Designing a nanobody against an MGMT family protein

The site on this MGMT family protein is mostly helical and mixes nonpolar side chains with hydroxyls and charges. A binder has to cover the greasy parts without stranding polar groups away from water. Every structure and binding verdict here comes from prediction, with nothing measured.

Target: MVLAERMLEMVRSVPAGRVVSYGDIAAAAGSPSARLAGTVLSALADDSVPWHRVVKADGRFAAHLADTQTALLRAEGVWVEDGRVVPLTRFRHRFDG

Starting nanobody: QVQLQESGGGLVQAGGSLKLSCTASGLRFSAVSVGWFRQIARKKREFVASIDHTGTTTNYLDSVKGRFIISRDDAKNTLYLQMNSLKPEDTAVYYCAAAFAAVDEFVERDIAYWGQGTQVTVSS

Predicted complex (target, then binder):
Amino acid sequence: MVLAERMLEMVRSVPAGRVVSYGDIAAAAGSPSARLAGTVLSALADDSVPWHRVVKADGRFAAHLADTQTALLRAEGVWVEDGRVVPLTRFRHRFDG
Amino acid sequence: QVQLQESGGGLVQAGGSLKLSCTASGLRFSAVSVGWFRQIARKKREFVASIDHTGTTTNYLDSVKGRFIISRDDAKNTLYLQMNSLKPEDTAVYYCAAAFAAVDEFVERDIAYWGQGTQVTVSS
């Protein structure tokens, strides 16, 4: 599916030490659905996809991912408090396309 | 790369049974609804059966209810269709299909991935 592949491509483009929201991924790929972006990552992301750089709109993590995502983001120098990137604006990546 | 591979098709006499399998790679079954469509010669591809991502909700084409049983084994990334009491009108190419769980309906336009198809031929 072209849309799902575009979403994964957008995630792969997020540099280490930066984050985007599920809504950012959806919009960049041409979809209004942050929920679809989350489902696409859940279904398709493998070890080569930096899924840990994708967060909720407020910078929080999905609860089942929080411990792993915290460790991965901190290793990249991202500030994380209680399963949330704080401040989100410091670390937010903007897509240029 | 996502692949859906069907197997188990073939020639069977009316009243017989076949079990189709579809194995997925590159796709976590827990995030998708999966199902079967079929294409009878010179007709539009039609829905046969689906099972949601949790395995709790199944739907069937009315003409196959009671004869076909869909199931999934997420540990093996495999979808099954047990086809019993087969009739000549069940002759078709059967396609495995997957849709992301975020999509509310299991309809052809919303299918994200298709298999290549496996031929089922039911002789009278």

Numbering runs sequentially along each chain, not by an antibody scheme. Each variant is made from the baseline, the best design so far, and compared with it.

1. Q: Binder F100 in CDR3 lies against target A4, L36, T39, V40, A43 and L44. V32 grazes target A43, and Y113 grazes target M1, A4 and L44. Would V32→I/F100→Y/Y113→T be predicted to beat the baseline? A: No, it falls far short, with no reliable pose. A hydroxyl may be unwelcome in the greasy patch around F100, but the other replacements could also be responsible.

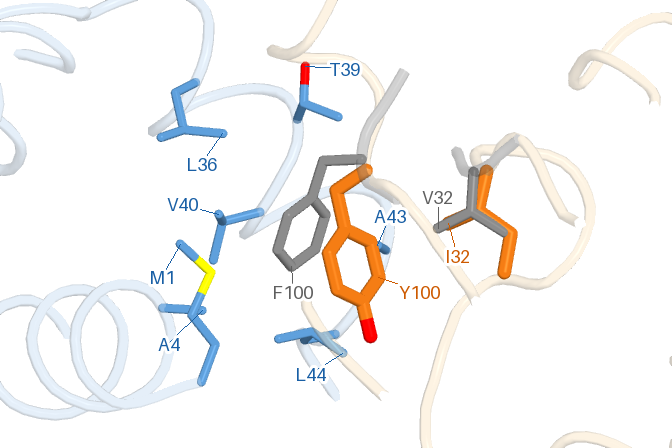
F100→Y and V32→I laid onto the earlier pose near target L36, V40 and L44, with old side chains gray, new ones orange and target residues blue. Each close-up shows one of several predicted models, with close polar atoms joined by dashes; a bond that most other predictions lack is treated as absent in the text.

2. Q: Binder D110 in CDR3 has no lasting target contact. Would D110→N be expected to outcompete the baseline? A: Plausibly not; they look evenly matched. The asparagine makes no contact either, so this charge seems to matter little. The baseline stays.

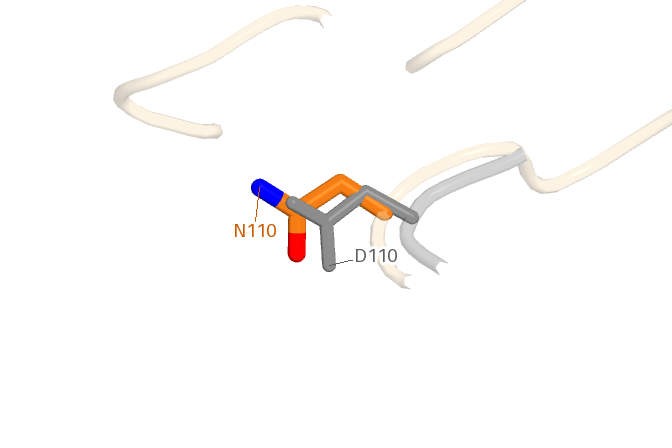
D110→N, with no target residue close enough to draw.

3. Q: Binder A102 in CDR3 rests on target R35, L36 and T39, and its backbone hydrogen-bonds to R35. With A102→G, is the modelled complex more or less stable? A: Less stable, and its pose becomes uncertain. Glycine probably gives up a snug methyl contact while loosening the loop.

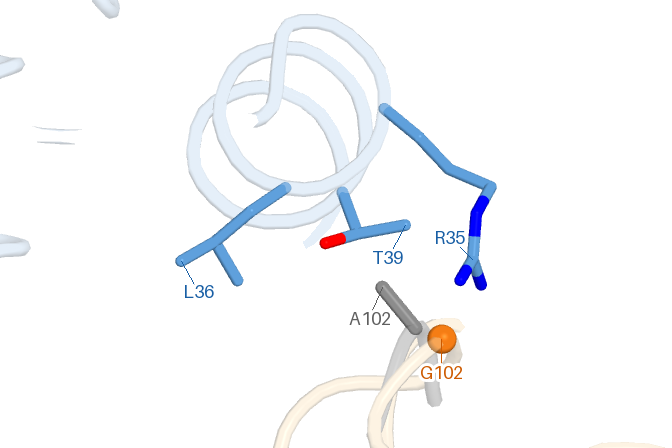
A102→G beside target R35, L36 and T39.

4. Q: Binder V103 in CDR3 makes no steady contact with the target. Does V103→F make the predicted association less stable? A: No, it becomes more stable. The phenylalanine packs against target L36, apparently reaching nonpolar surface that valine is too short to cover. This variant becomes the baseline.

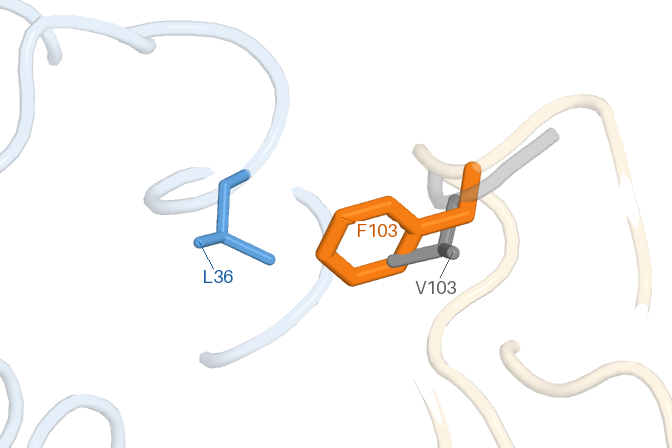
V103→F beside target L36.

5. Q: Binder A31 in CDR1 sits against target S42 and A43, A101 hydrogen-bonds through its backbone to target R35, and D110 has no steady contact. True or false: A31→R/A101→T/D110→N boosts predicted affinity. A: True, and all three replacements carry forward. R31 keeps the packing and adds a hydrogen bond to target S42, T101 keeps the backbone bond, and N110 stays out of contact. Binder L27 eases off target A43, and F100 off target M1. Since D110→N alone is neutral, the gain probably comes from position 31, 101 or both.

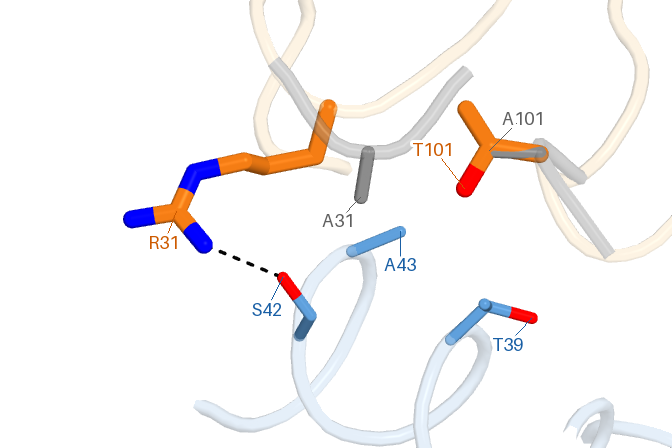
A31→R and A101→T near target T39, S42 and A43.

6. Q: In CDR1, binder L27 brushes target A43 and L44, while R28 packs on A43 and hydrogen-bonds to the backbone of target S42, A43 and A45. Binder F103 covers target L36. Does L27→F/R28→E/F103→N strengthen the predicted hold? A: No, it gets much weaker, and no dependable pose emerges. Glutamate cannot donate to backbone carbonyls as arginine can, and asparagine is a poor partner for leucine, though no single replacement can be blamed.

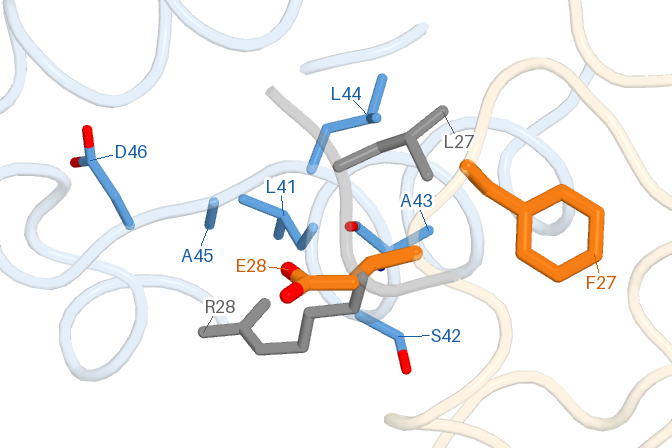
R28→E and L27→F beside the target stretch from L41 to D46.

7. Q: Binder R31 packs on target S42 and A43 and hydrogen-bonds to S42, T101 bonds through its backbone to target R35, and V34 has no steady contact. If R31→A/V34→L/T101→A were built, would it be expected to beat the baseline? A: Probably not; it falls short. A31 keeps the packing but loses the hydrogen bond, A101 keeps its backbone bond, and L34 makes no contact. Binder F100 regains target M1. Restoring the alanines plausibly undoes the earlier gain, though V34→L may contribute.

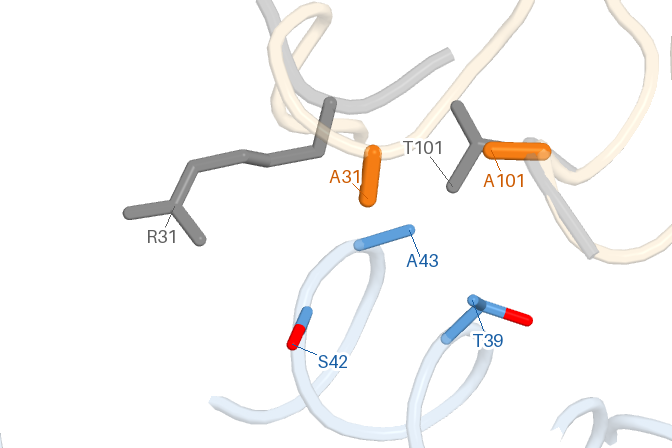
R31→A and T101→A near target T39, S42 and A43.

8. Q: Binder L27 only skims target A43 and L44. Would L27→R outcompete the baseline in the prediction? A: No, it loses heavily and finds no trustworthy pose. Such light contacts hardly explain that. The leucine may help shape CDR1, or a charge may sit badly beside these nonpolar residues.

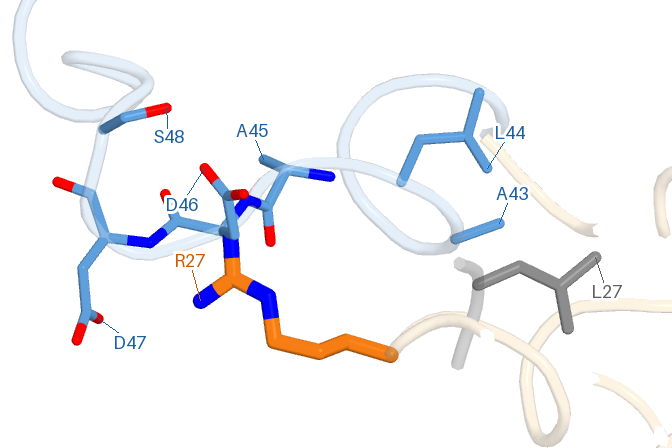
L27→R laid onto the earlier pose, beside the target stretch from A43 to S48.

9. Q: Binder R31 engages target S42 and A43, T101 bonds to target R35, and H53 in CDR2 has no lasting contact. With R31→A/H53→D/T101→A, is the computed complex more or less stable? A: Less stable. Position 31 again loses its bond to S42, A101 keeps the backbone bond, and D53 makes no contact. Binder A102 leaves target T39, while R28 gains a bond to the target L41 backbone and F100 reaches target M1. A second loss with both alanines restored supports keeping R31 and T101, without separating their roles.

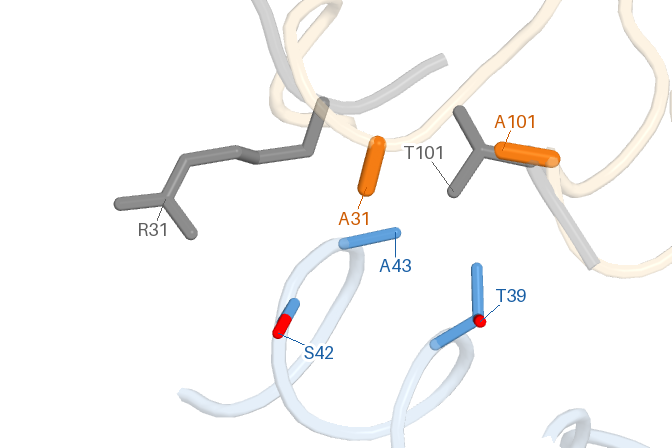
R31→A and T101→A with target T39, S42 and A43.

10. Q: Binder R31 lies on target S42 and A43, hydrogen-bonding to the serine. Does R31→W make the modelled association less stable? A: Yes, much less. Tryptophan still packs on both residues, and binder L27 gains packing on target L44, but the hydrogen bond is gone. A bulky, rigid ring may suit this spot less than a flexible polar chain.

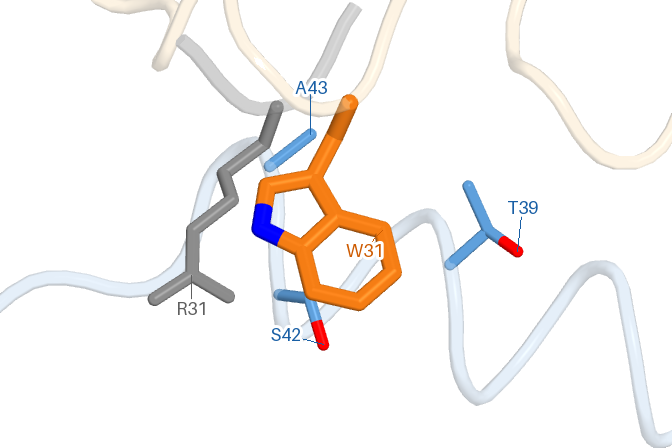
R31→W near target T39, S42 and A43.

11. Q: Binder A112 in CDR3 just grazes target M1. True or false: A112→V raises predicted affinity. A: False; it drops sharply. Valine has no steady target contact, but losing so faint a touch explains little. Its branched side chain may disturb the base of the loop.

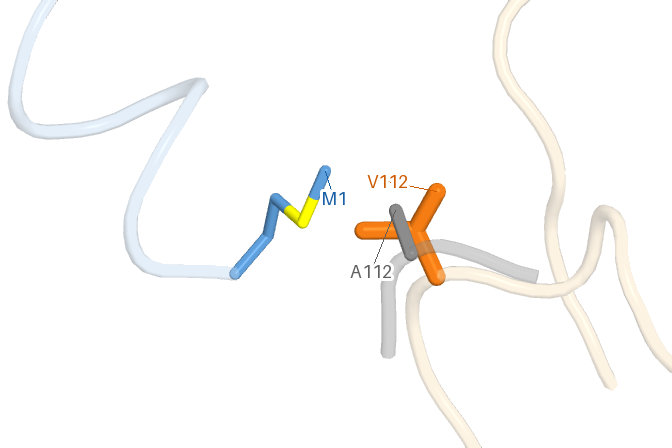
A112→V beside target M1.

12. Q: Binder S33 in CDR1 has no persistent target contact. Does S33→N strengthen the predicted hold on the target? A: Yes, and this becomes the baseline. The asparagine makes no steady contact either, so the interface offers no direct explanation. It might steady the binding loops from within.

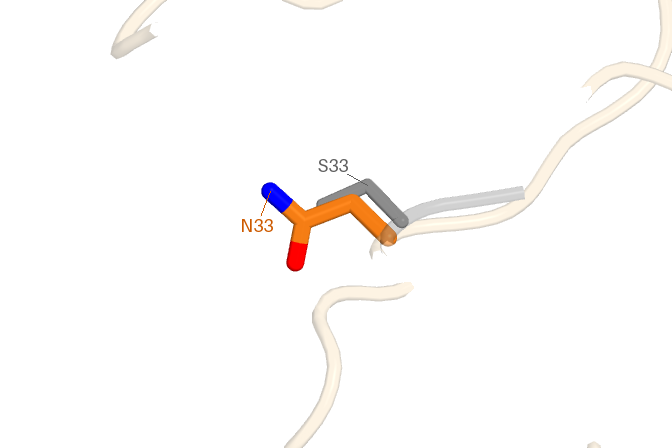
Binder S33→N, with no target residue near enough to show.

13. Q: Binder R31 hydrogen-bonds to target S42 and packs on S42 and A43. Would R31→Q be predicted to beat the baseline? A: Probably not; they come out even, so arginine stays. Glutamine keeps the packing without the hydrogen bond, and the baseline's salt bridge from binder D104 to target R35 also disappears. Neither link seems essential here, and a long, flexible polar side chain may be what position 31 needs.

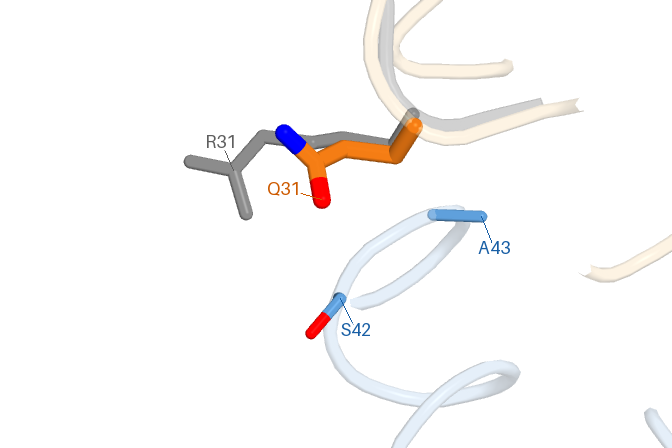
R31→Q beside target S42 and A43.

14. Q: Binder G26 in CDR1 lightly touches target L44. Would G26→P be expected to outcompete the baseline? A: No, it loses by a wide margin. Proline only brushes target A43 and L44. Binder L27 gains packing on L44, and R28 trades its packing on A43 for another bond to that residue's backbone. Binder A102 and F103 lose target T39 and L36, respectively. Restricting the glycine backbone probably shifts how the whole binder sits.

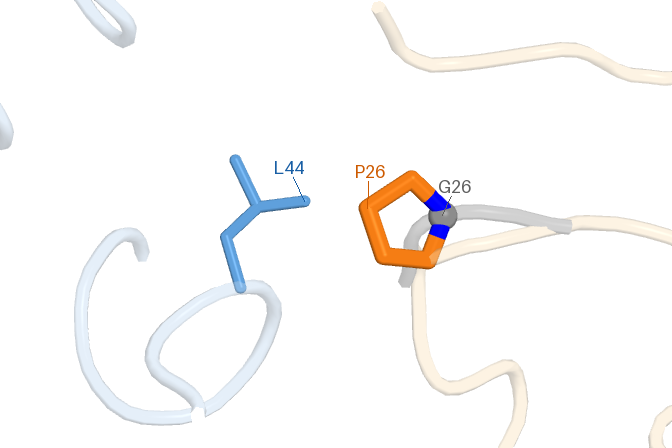
G26→P beside target L44.

15. Q: Binder A102 nestles against target R35, L36 and T39. With A102→D, is the predicted complex more or less stable? A: Far less stable. Aspartate packs on target L36 and T39 and hydrogen-bonds to T39 and the L36 backbone. However, binder T101 and D104 lose their links to target R35, and F103 loses L36. A larger, charged group seems to displace its neighbours, costing more than its new bonds return.

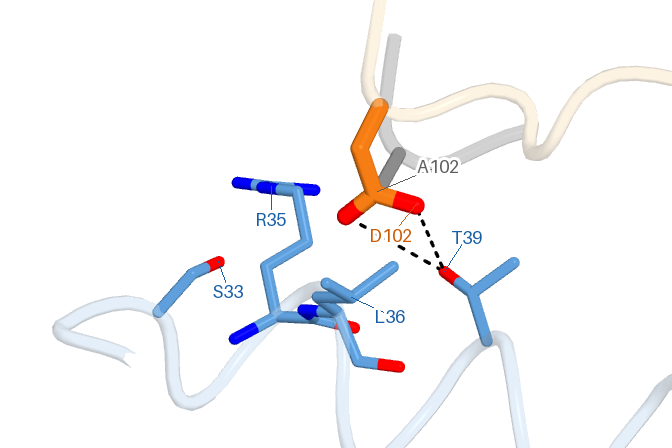
A102→D among target S33, R35, L36 and T39.

16. Q: Binder R31 engages target S42 and A43, F103 packs on target L36, and D104 forms a salt bridge with target R35. Does R31→T/F103→I/D104→W make the computed association less stable? A: Yes, by a lot, leaving no credible pose. Shorter side chains at 31 and 103 may fail to reach, and tryptophan cannot form a salt bridge, but these effects cannot be separated.

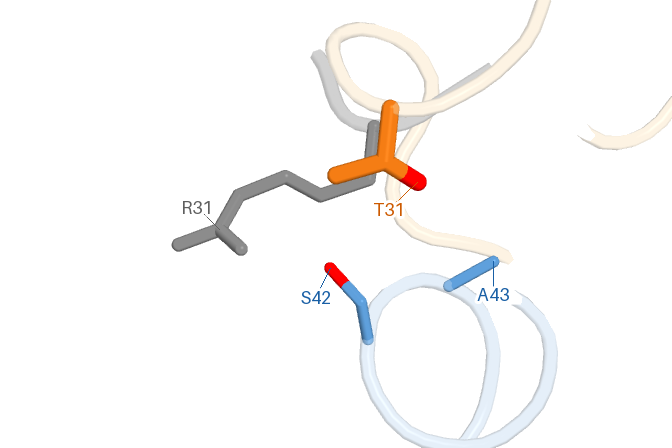
R31→T beside target S42 and A43.

17. Q: Binder G26 makes only glancing contact with target L44. True or false: G26→A boosts predicted affinity. A: False; it goes down, though less than with proline. Alanine keeps the same faint touch, so contacts do not explain the loss. Both results suggest that the loop needs a backbone shape that glycine adopts most easily.

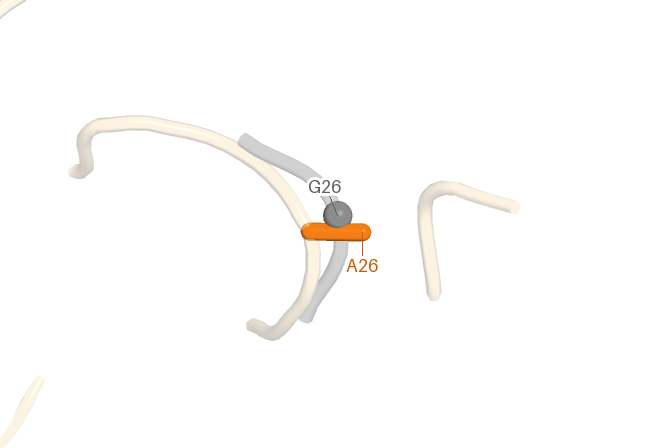
G26→A, with no target residue close enough to draw.

The best design is variant 12, which carries A31→R/S33→N/A101→T/V103→F/D110→N. It is predicted to bind far better than the starting nanobody, with a confidently modelled interface.

Final nanobody: QVQLQESGGGLVQAGGSLKLSCTASGLRFSRVNVGWFRQIARKKREFVASIDHTGTTTNYLDSVKGRFIISRDDAKNTLYLQMNSLKPEDTAVYYCAAAFTAFDEFVERNIAYWGQGTQVTVSS

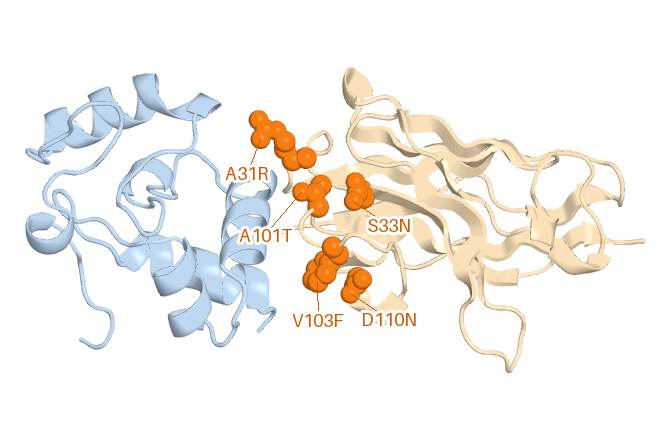
The final complex, with the target pale blue, the binder pale orange and side chains that differ from the start as orange spheres.

The predictions favor a nonpolar centre with polar contacts at its edges. In CDR3, F100 covers target A4, L36, T39, V40, A43 and L44, and a second aromatic ring at 103 adds packing on L36. Between them, position 102 does best with a small alanine. The T101 backbone and acidic D104 engage target R35. In CDR1, R28 bonds to the target backbone at S42, A43 and A45, while position 31 suits a long polar side chain, arginine or glutamine, over target S42 and A43. The support for F100, R28, T101 and D104 rests on modelled contacts and combined replacements, since none is changed alone.

With little or no target contact, binder G26, L27, N33 and A112 are also favored, perhaps for loop shape. The predictions argue against alanine or proline at 26, arginine at 27, tryptophan at 31, glycine or aspartate at 102, and valine at 112.